Mutations in a minibinder designed against bacterial S-adenosylmethionine decarboxylase proenzyme

Target sequence: MTQPIPSAISPSEVVVPPTGIEWIIDAHGCDQNRLREADRLVALCRDVIGDLGLNVVGQPQVHVFPAPGGVTAVYLLSESHLTLHTYPEYGTATFNLYCCRTRPDWPWRQELTRRLDAFQVSIRSLQRGLAPGSSVAEPLATKRGQR

Starting binder sequence: MFERLEEYIELYKGMSEADRAEVKAAARRQVERDRDHLSPEVRLGVFMNKIKKVAERHDAPSGGDGEEELRAVMREIAA

In silico complex, binder last:
Amino acid sequence: MTQPIPSAISPSEVVVPPTGIEWIIDAHGCDQNRLREADRLVALCRDVIGDLGLNVVGQPQVHVFPAPGGVTAVYLLSESHLTLHTYPEYGTATFNLYCCRTRPDWPWRQELTRRLDAFQVSIRSLQRGLAPGSSVAEPLATKRGQR
Amino acid sequence: MFERLEEYIELYKGMSEADRAEVKAAARRQVERDRDHLSPEVRLGVFMNKIKKVAERHDAPSGGDGEEELRAVMREIAA
Repeated sequence: MTQPIPSAISPSEVVVPPTGIEWIIDAHGCDQNRLREADRLVALCRDVIGDLGLNVVGQPQVHVFPAPGGVTAVYLLSESHLTLHTYPEYGTATFNLYCCRTRPDWPWRQELTRRLDAFQVSIRSLQRGLAPGSSVAEPLATKRGQR
Repeated sequence: MFERLEEYIELYKGMSEADRAEVKAAARRQVERDRDHLSPEVRLGVFMNKIKKVAERHDAPSGGDGEEELRAVMREIAA
């Protein structure tokens, strides 16, 4: 069984499968007050959406929690969705961005550091709907008891 | 990769021994309740926020090797 020389695939040339790719962005050590500021977080999401050429359908759903605070937001997009959830008590902000087509990278690390004072930013992606054996091995994302 | 680590090193260097002890104890108390459920990244983020909170209250000069001590505490909290 011979295989031709594999083509070189640079990390910046990730192919988006027909059933999409999910970007998972986590920022830690953020300024706790900024994680309570809905207007700041909405402006951030607006910039992500605008810079990536995405389109909001209808109005986003934005909810501000009572003490200790926090913001959750869901943006329905014409081809996907963007979600945000912040935990001021831990200084953590989480984002999920689903993409159905190739898009430019967004400078999450630089922008979350600048806007939220993040100490660490983790950026991961999962290609959805790939045949078994052609996907990245699933990490140990077992029971994630979230709120 | 740690963003803004140099900033936190300078804040920690500017803290007294009492303030450093307070920050370490406060961070440990907050994360210990849920340690099995919090990632090292969340735990370190909590510690950094405690540093900023205490540094905002005080402007005391630091003695000696604050950077080495901070890095050691960071490893302990992340473990």

The site spans target His28 to Gln32, Glu89 to Thr92, Arg109, Thr113 and Asp117 to Val121. The binder initially meets it mainly through its N-terminal segment and third helix, surrounding target Phe119 and Tyr90. All structures and binding outcomes here are predicted rather than measured. Each variant is compared with the parent, the best design so far, and mutated residues always belong to the binder.

Variant 1 combines Tyr8 to Leu with Leu38 to Asp, and the predicted effect is strongly negative. No reliable complex emerges. In the parent, first-helix Tyr8 rests on target Phe119 and loop residue Leu38 on target Tyr90, so losing a ring or charging a nonpolar contact could be responsible.

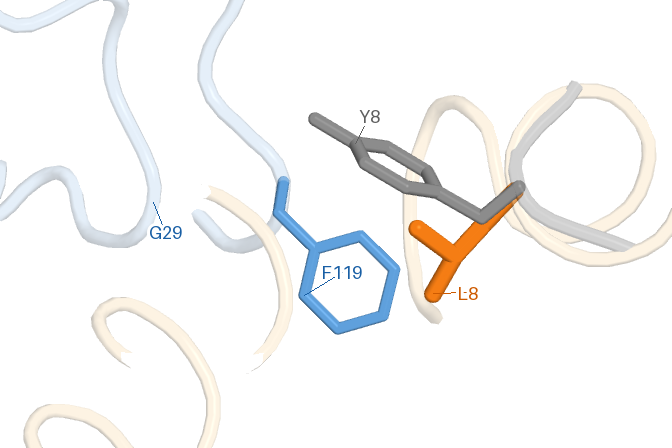
Tyr8 to Leu overlaid on the parent near target Gly29 and Phe119, with the old side chain gray, the new orange and target residues blue. The close-ups each come from a single predicted structure, whose polar contacts are dashed; a bond that most other predictions lack is treated as absent in the text.

Glu3 to Asp with Asn49 to Ser, variant 2, is predicted to stabilize the complex. Loop residue 3 loses its salt bridge to target Arg109 and its Phe119 contacts, while binder Arg4 gains contacts with target Ala118 and Phe119. In the third helix, Ser49 gives up target Gln32 but hydrogen-bonds to the backbone of Gly29 as well as Cys30, perhaps because it fits closer. Both mutations are kept.

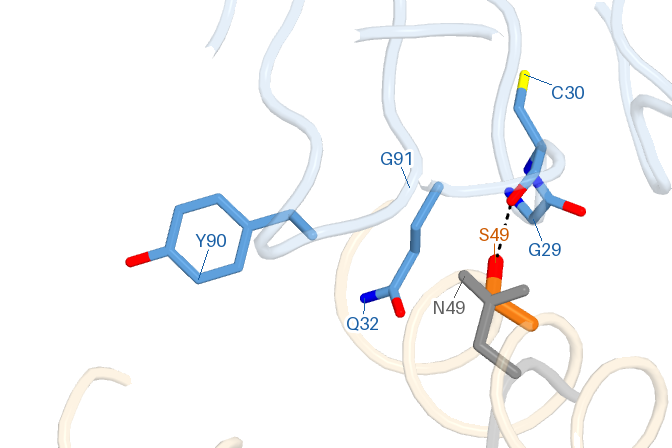
Asn49 to Ser beside target Gly29, Cys30 and Gln32.

With Gln30 to Gly and Met48 to Gln, predicted binding is much weaker, and the binder's placement becomes uncertain. Glycine cannot supply Gln30's hydrogen bond to the target Glu89 backbone and may loosen the second helix. Glutamine puts a polar group where Met48 meets target Phe119.

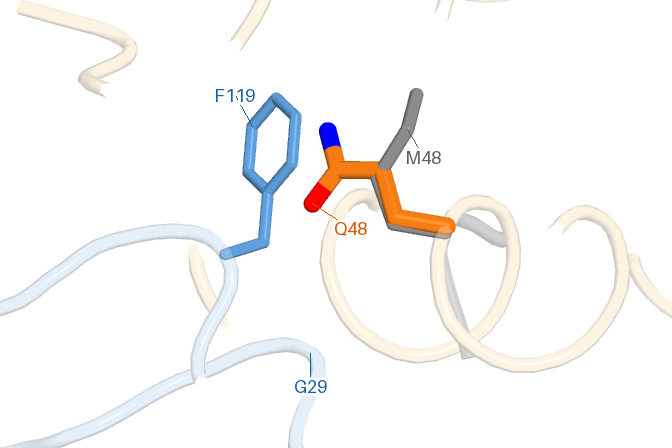
Met48 to Gln near target Gly29 and Phe119.

Variant 4, Glu41 to Lys with Gly45 to Ala, gives a predicted loss. Both new third-helix residues lie against target His28, but binder Val42 leaves target Tyr90, and hydrogen bonds from binder Asp34 to Tyr90 and Ser49 to target Gly29 disappear. The added methyl may push the helix away.

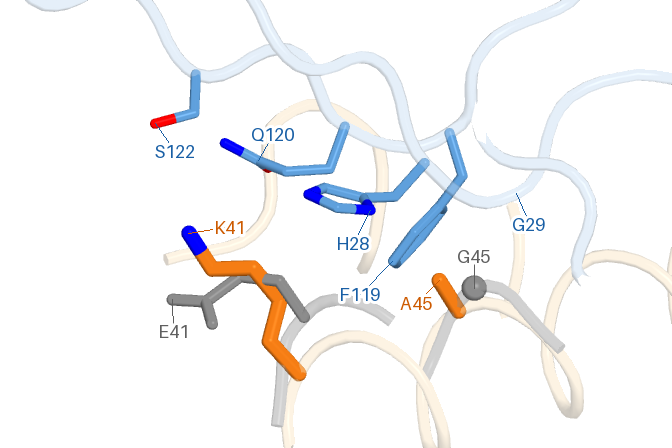
Gly45 to Ala and Glu41 to Lys near target His28 and Gly29.

Met1 to Asp and Lys52 to His together are predicted to destabilize the complex. Met1 only brushes target Gln120, and aspartate makes no lasting contact. The likelier cause is third-helix position 52, where the shorter, mostly neutral histidine loses lysine's salt bridge to target Asp117.

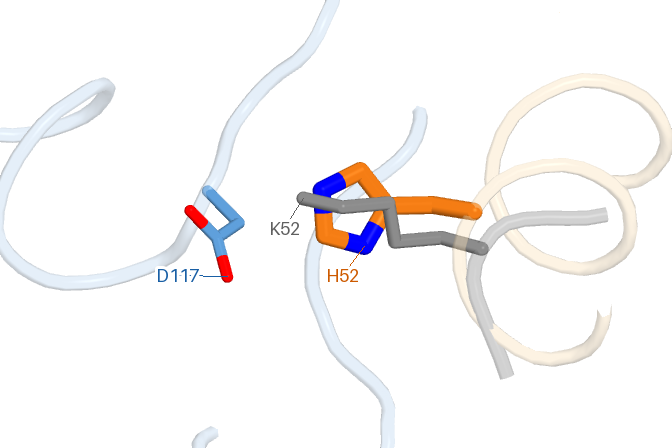
Lys52 to His beside target Asp117.

In variant 6, Arg4 to Trp and Leu38 to Ile bring a large predicted loss, with no dependable binding mode. The parent's loop residue Arg4 pairs with target Asp117, bonds to the Asp117 and Ala118 backbone, and lies against Thr113 and Phe119. Tryptophan cannot reproduce this charged network, although isoleucine's branching may also disturb packing on target Tyr90.

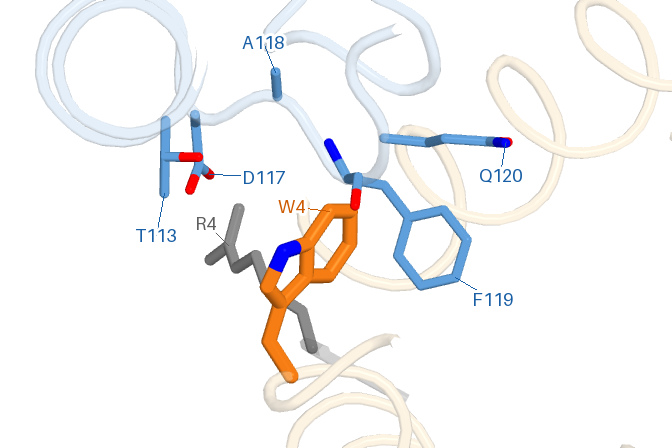
Arg4 to Trp overlaid on the parent near target Thr113, Asp117 and Phe119.

Phe2 to Leu with Ser49 to Arg also has a strongly negative predicted effect. The pose is unresolved. Leucine removes a ring from target Phe119 and Gln120, and arginine may be too large for serine's place against the target Gly29 and Cys30 backbone.

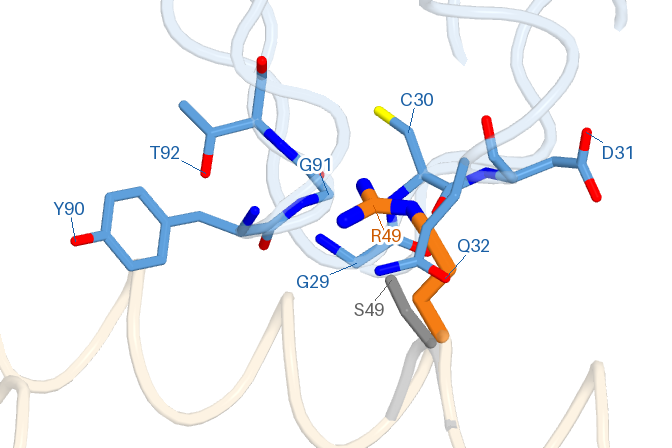
Ser49 to Arg overlaid on the parent near target Gly29 and Cys30.

For variant 8, Tyr8 to Phe with Gln30 to Ala, predicted binding is weaker. Phe8 still contacts target Phe119, but Ala30 loses the hydrogen bond to target Glu89, and binder Ser49 no longer packs against target Gly29. The missing bond is a plausible cause, though the tyrosine hydroxyl may matter too.

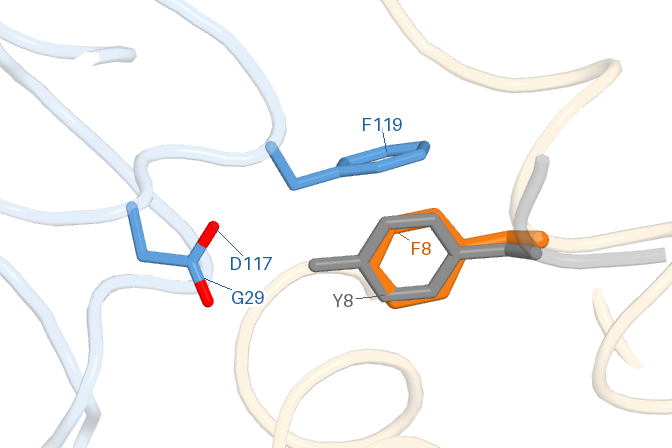
Tyr8 to Phe near target Gly29, Asp117 and Phe119.

Phe2 to Tyr and Arg75 to Glu yield a predicted gain. Tyr2 retains target Phe119 and releases Gln120, while binder Asp3 now engages target Gln120 and Arg109, suggesting a better-seated N-terminal loop. Position 75, in the fourth helix, has no persistent target contact before or after. Both mutations pass into the parent.

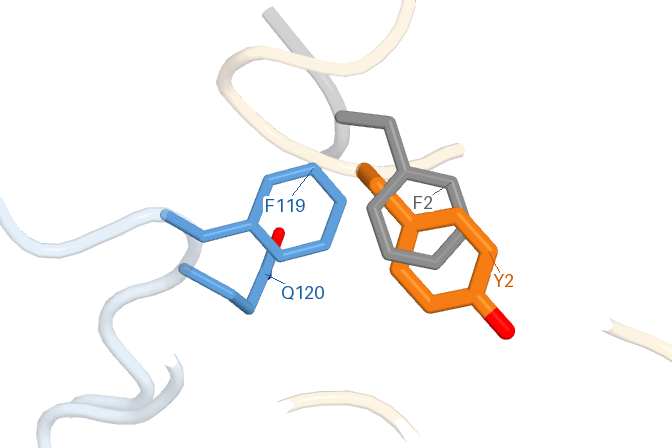
Phe2 to Tyr beside target Phe119 and Gln120.

Variant 10 carries Arg4 to Asp and Gln30 to Met and is predicted to destabilize the complex severely, leaving no credible pose. Aspartate would face target Asp117 with a like charge, and methionine cannot donate glutamine's hydrogen bond to target Glu89.

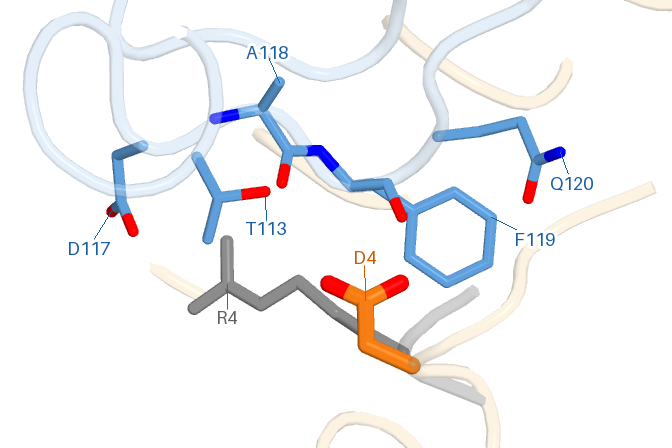
Arg4 to Asp overlaid on the parent near target Asp117 and Ala118.

Asp3 to Gln with Ser49 to Gly leaves predicted binding essentially unchanged, and the parent stays. Gln3 loses the salt bridge to target Arg109 but preserves the packing there and the hydrogen bonds to Gln120 and Val121. Gly49 drops serine's hydrogen bonds and only grazes target Gly29. Neither the bridge nor the hydroxyl appears essential.

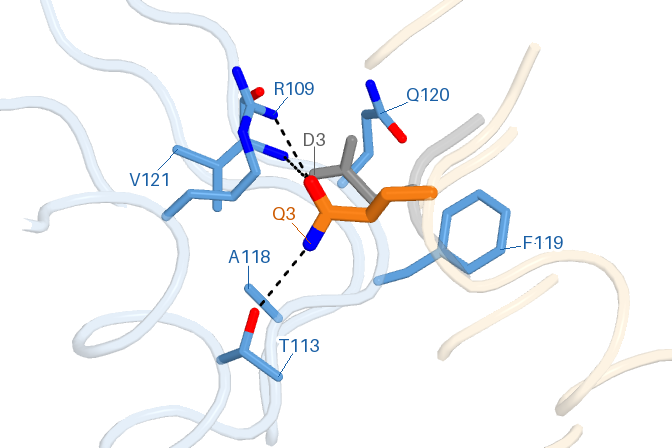
Asp3 to Gln among target Arg109, Gln120 and Val121.

Predicted binding is far weaker for variant 12, Asp3 to Trp with Arg4 to His, which finds no convincing position on the target. The salt bridges to target Arg109 and Asp117 are both likely forfeited, and two rings may crowd this closely bonded loop.

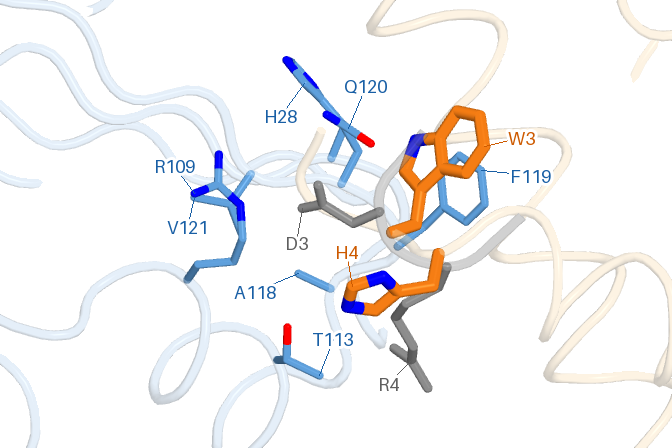
Asp3 to Trp and Arg4 to His overlaid on the parent near target Arg109 and Phe119.

The predicted effect of Asp3 to Glu with Ala60 to Pro is negative. Glu3 keeps the charge but loses steady contact with target Arg109, Gln120 and Val121. Length alone is a poor explanation, since the similarly sized glutamine fits. Loop position 60 stays off the interface, though proline could act indirectly.

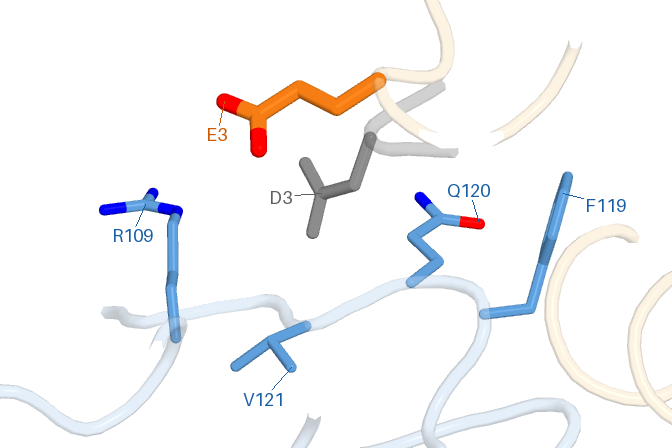
Asp3 to Glu near target Arg109, Gln120 and Val121.

In variant 14, Glu17 to Leu and Glu56 to Lys make predicted binding stronger. Second-helix position 17 has no lasting target contact in either form. In the third helix, Glu56 sits near the like-charged target Asp117, whereas Lys56 forms a salt bridge with target Asp31. Trading repulsion for attraction probably explains the gain, and both mutations are retained.

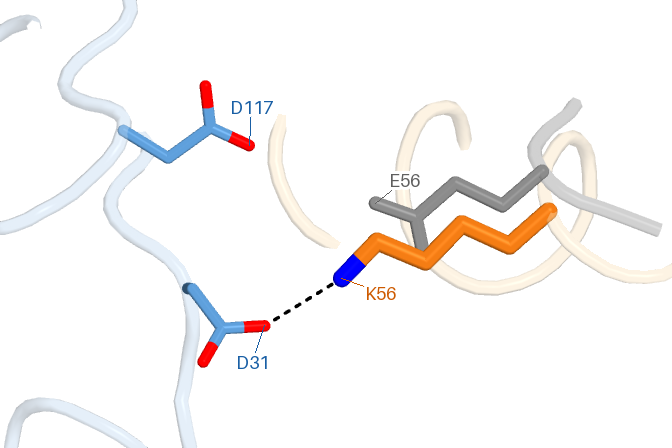
Glu56 to Lys near target Asp31 and Asp117.

A large predicted loss follows Asp3 to Glu with Arg4 to Ile. Glu3 again disengages, Ile4 keeps only target Phe119, and binder Tyr2 leaves that ring. The drop exceeds that of the earlier Glu3 variant, suggesting that arginine's polar bonds anchor the loop.

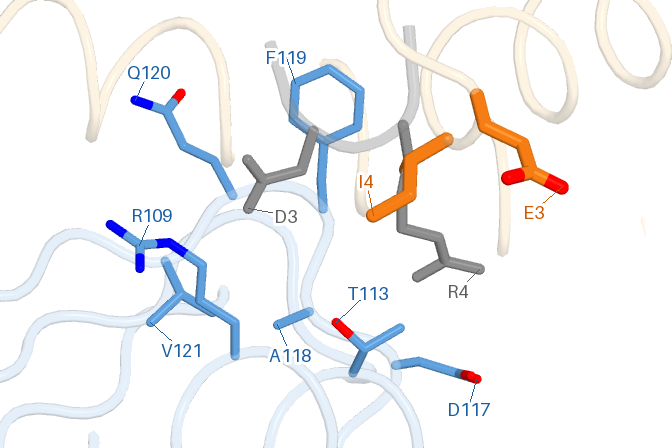
Arg4 to Ile and Asp3 to Glu near target Arg109, Asp117 and Phe119.

Variant 16, Gly45 to Gln with Lys53 to Asp, is predicted to destabilize the complex greatly, and no trustworthy pose results. Gly45 skims target His28, Gly29 and Tyr90, probably leaving little room for glutamine. Lys53 has only marginal contact with target Gln32, but aspartate would add negative charge near an acidic patch.

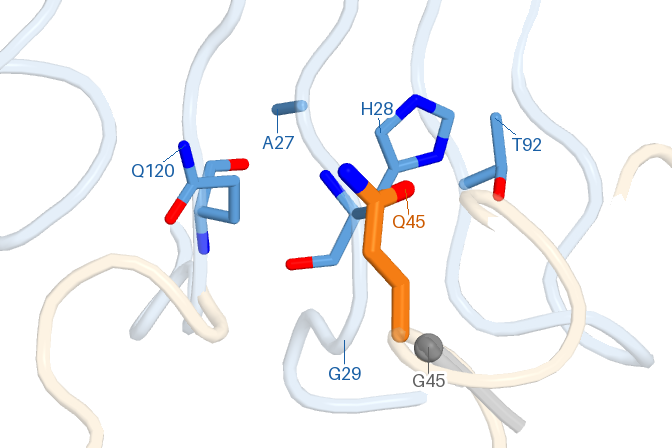
Gly45 to Gln overlaid on the parent near target His28, Gly29 and Thr92.

The best design is variant 14, with a confidently modelled interface and much stronger predicted binding than the start. Its sequence is: MYDRLEEYIELYKGMSLADRAEVKAAARRQVERDRDHLSPEVRLGVFMSKIKKVAKRHDAPSGGDGEEELRAVMEEIAA

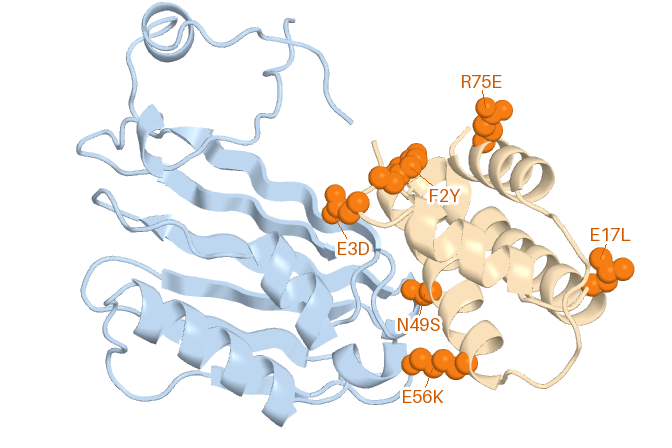
The final complex, with the target pale blue, the binder pale orange and side chains that differ from the start as orange spheres.

Because mutations come in pairs, individual preferences remain inferences. The predictions favor aromatic residues at binder positions 2 and 8, with Met48, around target Phe119, and nonpolar Leu38, Val42 and Val46 against target Tyr90. They favor positive charge toward the target's aspartates, with Arg4 and Lys52 facing Asp117 and Lys56 facing Asp31. Binder Gln30 supplies a hydrogen bond to the target Glu89 backbone, and aspartate or glutamine suits position 3 beside target Arg109. Near target Gly29, small residues fare best: glycine at 45, and serine or glycine at 49. The changes to avoid are replacing Arg4 or Gln30, adding bulk at 45 or 49, and placing acidic side chains near target Asp117.